# Changing a minibinder against an MmcQ/YjbR family protein

The binder covers a surface made of strands, loops and parts of helices, where aromatic rings lie among several positively charged side chains. That surface belongs to an MmcQ/YjbR family DNA-binding protein from Alphaproteobacteria.

Target sequence: MTPDELREIVLAFPGAEEGVSYGQPSFKVNGKFFTRLRREDQSVVLLDVSHDEREMLMEAEPATFHITPHYKDYPSVLARIGTLHPGSLRNFLDRRWRKIAPRKLVKARDAGA

The 63-residue minibinder starts as: RPAISRDEEPYIDEYFFPAVEAGRAEEALRELLRRKSRESIARFLERVDPRWRRYVDLLRRIR

Co-folded model of the target and the binder:
């Protein structure tokens, strides 16, 4: 996917807001860090991914999933958007969104489903 | 100003490391102070990487 397609997918989540932090685009929900696109390698930062799940993803799809030393001790994985499937991105973002969004907003979305 | 969260630490580390290598540590600390509490920046410098501990004194001198 392209950076614009990533942006569209991220901003489709209720309460998602785009900003710029430390010179790069970033997204927040409820004032909390949701995700960002790393300019260095065009990777999206996927939070709330356990170390075991990250290892499995990197083994299964090494062209897509990777890590740098800065993220090693955090429950996160990096995914190159050029090869990451949009459906996979939505699933990872939904997991993060449900953890950080206001409870009322999550309940409203679930009720509308 | 909000505290630095655990989720943001790698992002801030990726920002801070090249600034230090370029000799621009004070400039980077001033940018952090625009966005985050001084107390949480001090905790970040003390915990995330031993190389950052020496910048706690510099942080204290920034007004």
């Amino acid at each position: 996917m392209t950076p614009d397609e990533l942006r569209e997918i991220v901003l489709a989540f209720p309460g998602a807001e785009e900003g710029v932090s430390y010179g790069q685009p970033s997204f927040k929900v409820n004032g909390k860090f949701f995700t960002r696109l790393r300019r260095e390698d065009q990777s999206v930062v996927l939070l709330d991914v356990s170390h075991d799940e990250r290892e499995m993803l990197m083994e299964a799809e090494p062209a897509t999933f990777h890590i740098t030393p800065h993220y090693k001790d955090y429950p996160s994985v990096l995914a190159r958007i050029g090869t990451l499937h949009p459906g996979s991105l939505r699933n990872f973002l939904d997991r993060r969104w449900r953890k950080i969004a206001p409870r009322k907003l999550v309940k409203a979305r679930d009720a509308g489903a | 100003r909000p505290a630095i969260s655990r989720d943001e630490e790698p992002y801030i580390d990726e920002y801070f490391f090249p600034a230090v290598e370029a000799g621009r540590a004070e400039e980077a600390l001033r940018e952090l102070l625009r966005r985050k509490s001084r107390e949480s920046i001090a905790r970040f410098l003390e915990r995330v990487d031993p190389r950052w501990r020496r910048y706690v004194d510099l942080l204290r001198r920034i007004r």

Every structure here is computed rather than measured, as is every verdict on whether a change helps binding, hurts it or makes no difference. Each step changes binder residues in the working design, the best one so far.

## Step 1: P10->M, I12->T and D13->N

In this model, these changes appear to leave the binder far worse at binding. All lie in helix 1, where P10 rests against target H70, Y71 and Y74, I12 touches target Y22, and D13 hydrogen-bonds to target H70. The variant has no reliable placement, so no single change can be blamed, and it is dropped.

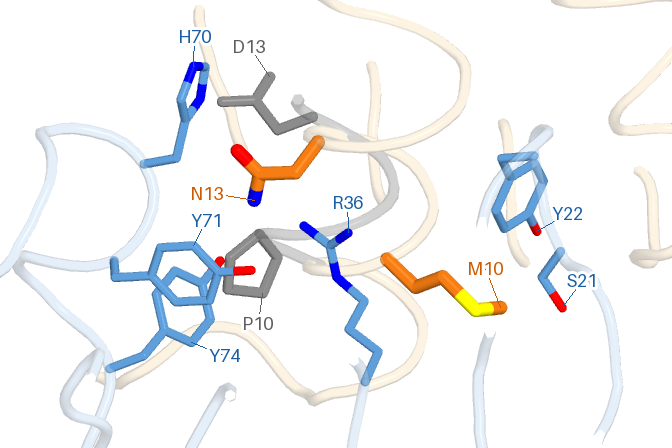
P10->M and D13->N overlaid on the earlier pose near target Y22, H70, Y71 and Y74, with old side chains gray, new ones orange and target residues blue. Dashes in these pictures mark polar contacts in a single prediction; the discussion ignores those that don't recur across predictions.

## Step 2: P10->W and R35->T

These substitutions reduce predicted affinity and are set aside. Tryptophan may be too bulky for proline's place among the target rings. In helix 2, threonine may fall short of target Y22 and the V20 backbone, which R35 reaches. Both ideas are tentative because the variant's position is uncertain.

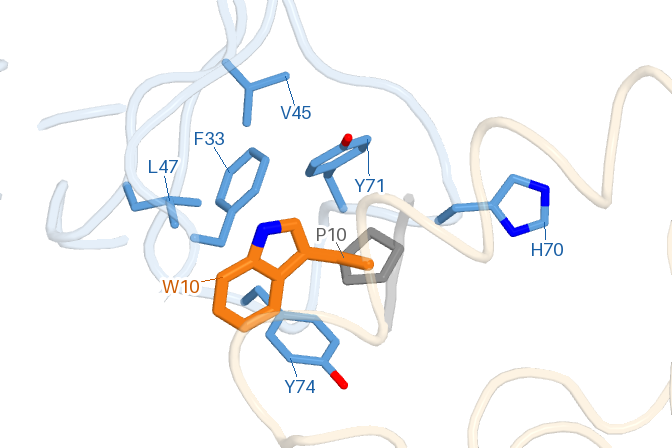
P10->W with target F33, V45, L47, H70, Y71 and Y74.

## Step 3: Y11->F and I12->L

Against the working design, this pair gives roughly a tie in predicted binding. F11 keeps the contacts with target S21, Y22, F33 and R36 but lacks the hydroxyl that bonds to the S21 and Q24 backbone. Binder L12 still touches target Y22. Those hydrogen bonds seem dispensable, unless leucine offsets their loss. The working design stays.

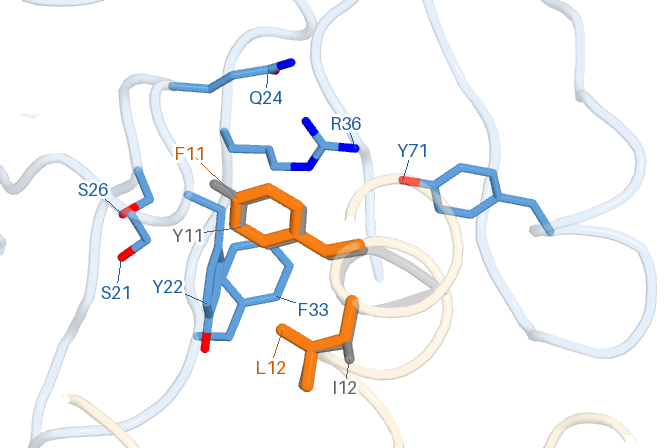
Y11->F and I12->L with target S21, Y22, Q24, F33 and R36.

## Step 4: D7->Q and E14->H

What these changes do to modelled binding is weaken it greatly. In the working design, D7 forms a salt bridge with target R96, while E14 pairs with target R36 and R38 and hydrogen-bonds to Y71. Removing two negative charges opposite three arginines plausibly explains the loss, though the discarded variant yields no dependable structure.

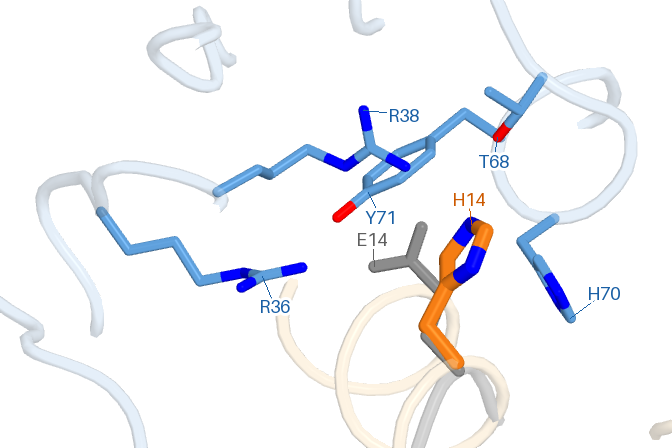
E14->H overlaid on the earlier pose, with target R36, R38, H70 and Y71.

## Step 5: E8->Y and E9->W

The model suggests that this pair leaves the binder much less able to bind. Binder E8 lies against target F33, and E9 touches and hydrogen-bonds to target Y74. Aromatic neighbors do not guarantee room for more rings, and the lost negative charge may also matter. The variant finds no clear position and is not kept.

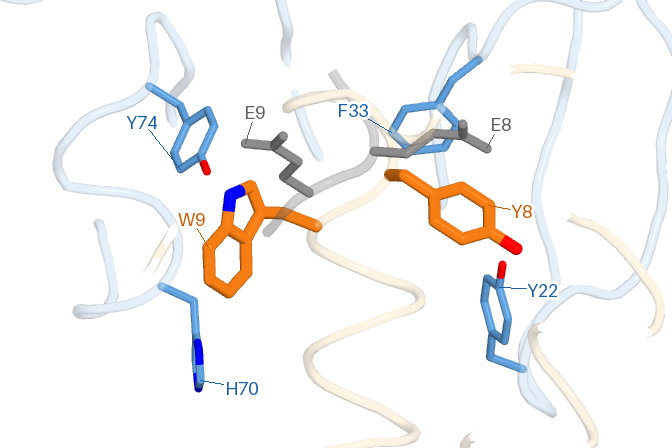
E8->Y and E9->W superimposed on the earlier pose, with target Y22, F33, H70 and Y74.

## Step 6: E8->D and E31->N

These substitutions sharply reduce computed affinity, so both glutamates stay. Binder E8 touches target F33, and E31, in helix 2, touches target Y22. Both replacements are shorter, and asparagine also removes a charge. Lost reach is a possible cause, but there is no trustworthy complex to check.

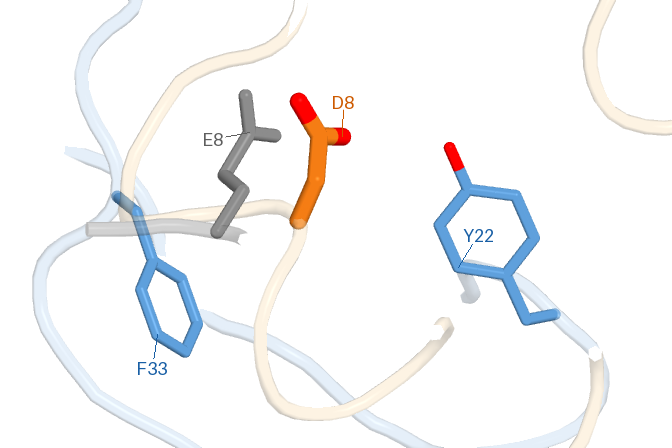
E8->D overlaid on the earlier pose beside target Y22 and F33.

## Step 7: D13->S and F17->P

In predicted binding, the advantage goes to the working design, by a wide margin. Its D13 hydrogen-bonds to target H70, which its F17 only grazes. Serine may not reach the histidine, and proline, lacking a backbone amide hydrogen, may distort helix 1. The variant's own contacts remain unresolved.

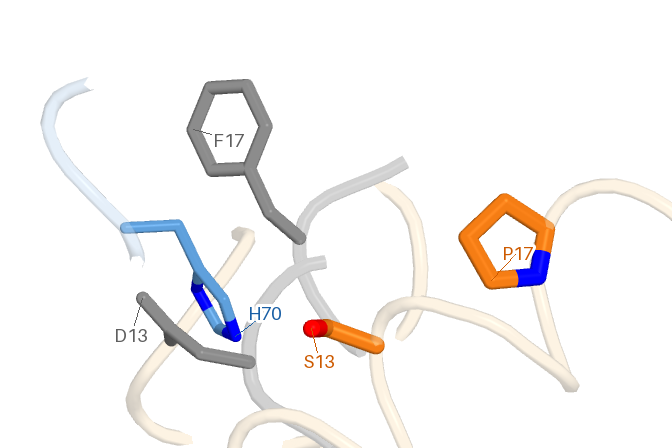
D13->S and F17->P beside target H70.

## Step 8: F17->D and R35->E

The predicted effect of this pair is to strengthen binding. D17 hydrogen-bonds to target H70, where phenylalanine made little contact. E35 trades arginine's bond to the target V20 backbone for one to S21, and rests against S21 and Y22. Elsewhere, binder R6 gains a bond to the target D73 backbone, and binder D13 settles against H70.

Both changes make the binder more negative, which may suit this surface, but their contributions cannot be separated. The variant becomes the working design.

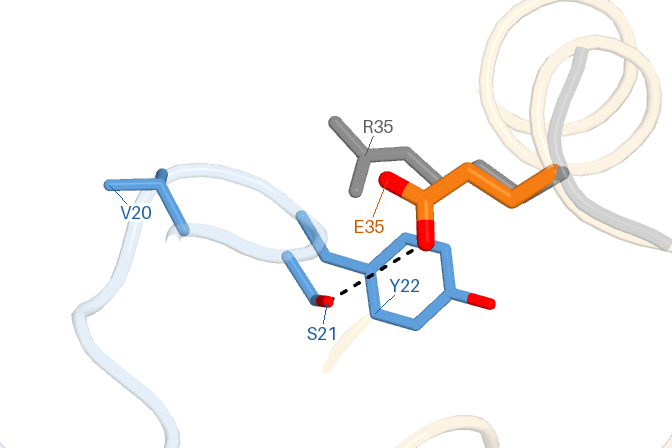
R35->E with target V20, S21 and Y22.

## Step 9: D7->N, Y11->L and Y15->N

As modelled, these changes leave the binder far worse at binding, and none is kept. Asparagine cannot reproduce the salt bridge from D7 to target R96, and binder Y11 and Y15 both give up rings that touch target Y22. With the bound arrangement uncertain, the result says little about any one change.

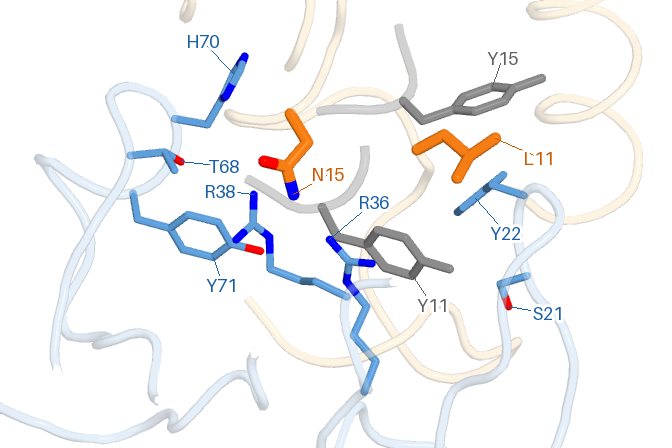
Y11->L and Y15->N laid onto the earlier pose, with target S21, Y22, R36 and Y71.

## Step 10: P10->I and D13->S

These substitutions greatly reduce expected affinity and are rejected. I10 still touches target H70, Y71 and Y74, and S13 still meets H70, although binder E8 loses contact with target F33. The helix may sit a little differently, but the contacts do not explain so large a drop.

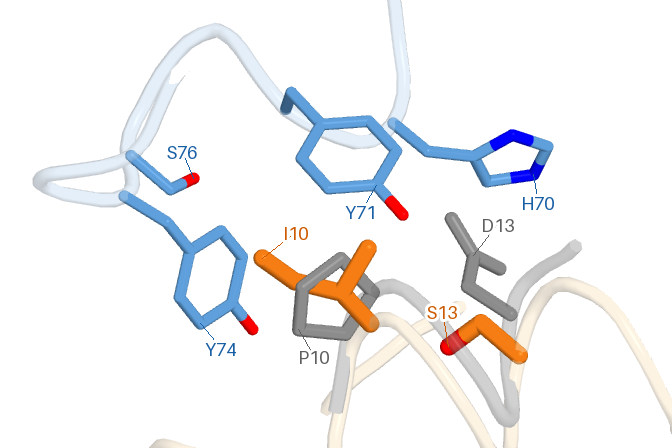
P10->I and D13->S with target H70, Y71, Y74 and S76.

## Step 11: D7->W and D17->H

Compared with this variant, the working design has a large advantage in computed binding and remains in place. W7 spreads across target L47, D48, P75 and R96 but forfeits the salt bridge to R96. H17 loses the bond to target H70 and finds no lasting partner. Binder E14 also ends up near the like-charged target E40. Added packing apparently fails to repay these polar costs.

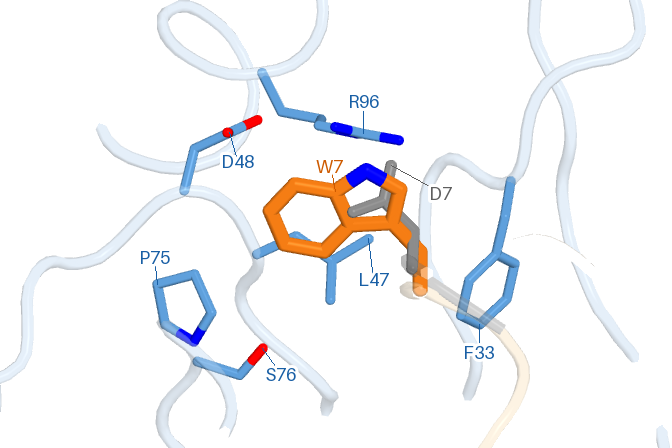
D7->W with target L47, D48, P75 and R96.

## Step 12: E9->D and Y11->F

What this pair does to predicted binding is weaken it severely, and it is dropped. Aspartate may be too short to preserve the hydrogen bond from E9 to target Y74, while phenylalanine cannot make tyrosine's bond to the target S21 backbone. F11 was tolerated in step 3, so suspicion leans toward D9. However, the surrounding sequence differs, and this variant cannot be placed with confidence.

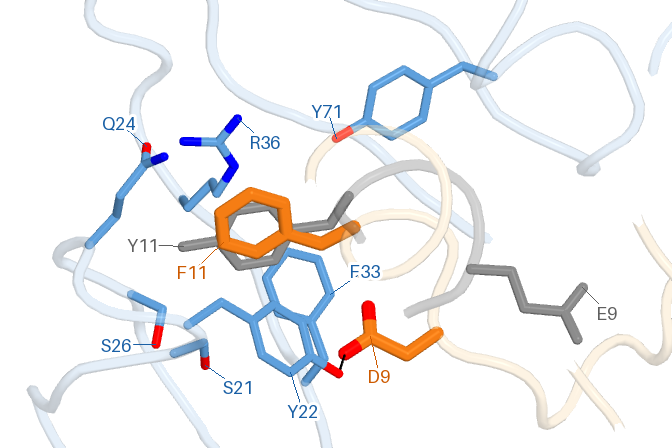
E9->D and Y11->F with target S21, Y22, F33, R36 and Y71.

## Step 13: Y11->D and Y15->A

In the model, these changes appear to make a much poorer binder, so both tyrosines stay. Aspartate would put a charge where Y11 lies against target Y22 and F33, and alanine removes most of the side chain with which Y15 meets Y22. Burying charge and losing packing are plausible costs, though no convincing complex emerges.

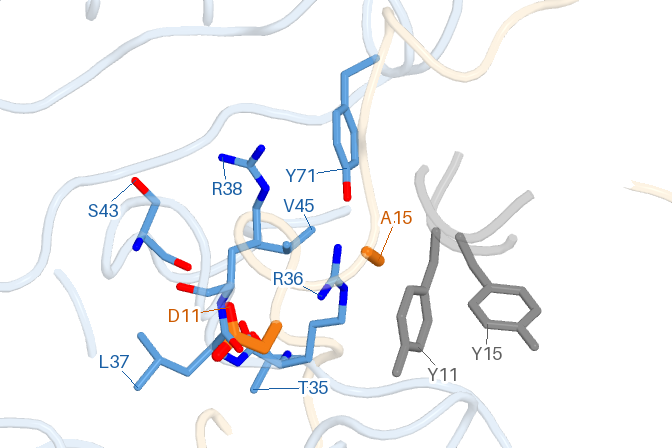
Y11->D and Y15->A overlaid on the earlier pose, with target R36, R38, V45 and Y71.

## Step 14: Y11->L and I12->V

These substitutions enhance predicted affinity. L11 gives up contact with target S21 and R36 and sits among Y22, F33 and Y71, while V12 keeps touching Y22. Binder E8 gains a hydrogen bond to target Y22, and binder D7 gains a salt bridge with target K99, despite nearing the negative D48. Meanwhile, binder R6 loses target D73 and Y74, and binder E14 loses its bridge to target R36.

Smaller nonpolar side chains may let the helix settle better among the rings. Both enter the working design. L11 also appeared in step 9, a reminder that a losing combination need not condemn each member.

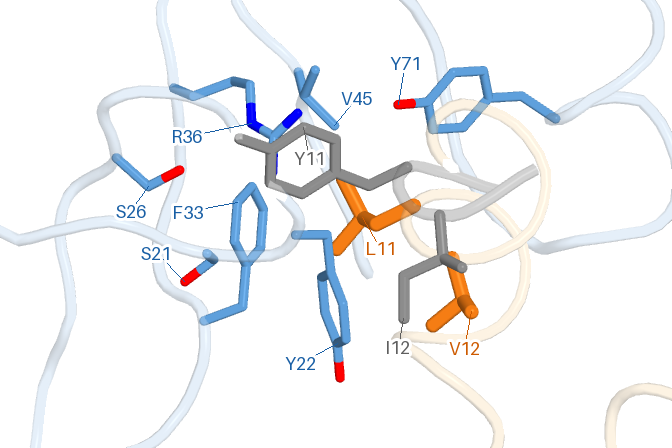
Y11->L and I12->V with target S21, Y22, F33, R36 and Y71.

## Step 15: S5->R, L32->I and K36->V

Against the working design, the advantage in modelled binding goes to the variant, and all three changes carry forward. In a binder loop, R5 touches target K32 despite their like charges, whereas serine had no stable contact. Binder I32, in helix 2, and V36, in a loop, only brush target Y22, which their predecessors lay against.

These contacts hardly explain a gain, so the benefit may be indirect. Binder E14 recovers its bridge to target R36, and binder Y15 and E35 gain packing against target Q24 and S21, respectively.

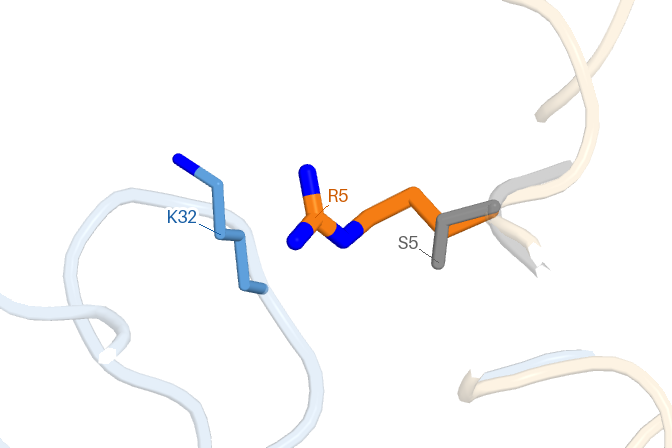
S5->R beside target K32.

## Step 16: E8->W and L11->Y

The computed effect of this pair is to weaken binding greatly, and neither change is kept. Binder E8 now hydrogen-bonds to target Y22 and the F33 backbone, an arrangement tryptophan is unlikely to reproduce. Tyrosine served at position 11 earlier, but two enlarged side chains may crowd Y22 and F33. The variant's placement is too uncertain to tell.

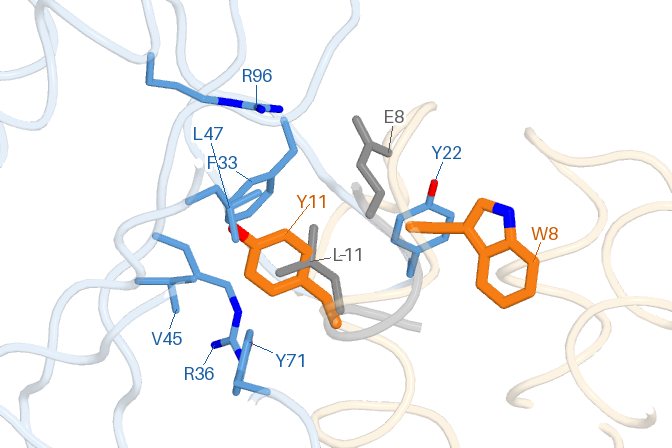
E8->W and L11->Y superimposed on the earlier pose, with target Y22, F33, R36 and Y71.

## What this target wants from a binder

The best design comes from step 15. It carries S5->R, Y11->L, I12->V, F17->D, L32->I, R35->E and K36->V, has a confidently modelled interface, and is predicted to bind far better than the start.

Final sequence: RPAIRRDEEPLVDEYFDPAVEAGRAEEALREILREVSRESIARFLERVDPRWRRYVDLLRRIR

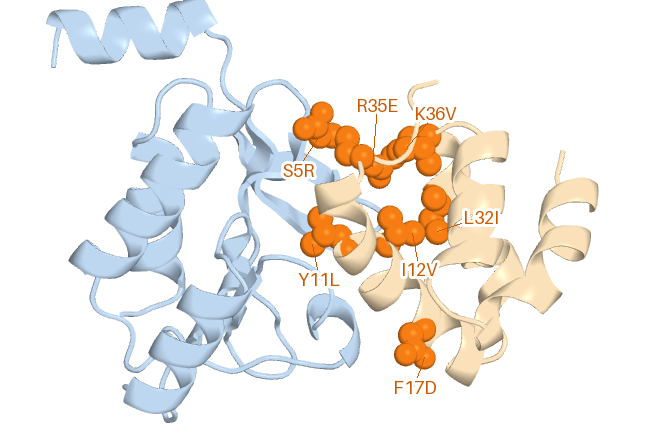
The final complex, with the target pale blue, the binder pale orange and side chains that differ from the start as orange spheres.

The predictions favor an acidic helix 1 with a compact nonpolar center. Binder D7 pairs with target R96 and K99, and binder E14 with target R36 and R38. Glutamates at binder positions 8 and 9 reach target Y22, F33 and Y74, while aspartates at 13 and 17 meet target H70. Among these acids, binder P10, L11, V12 and Y15 fit against the target's rings, and E35 in helix 2 adds contact with target S21 and Y22.

They disfavor combinations that remove or shorten the helix 1 acids, put large rings at binder positions 7 to 10, replace P10, trim Y15, or introduce aspartate at 11 or proline at 17. Because every change came with others, each preference for a single position remains an inference.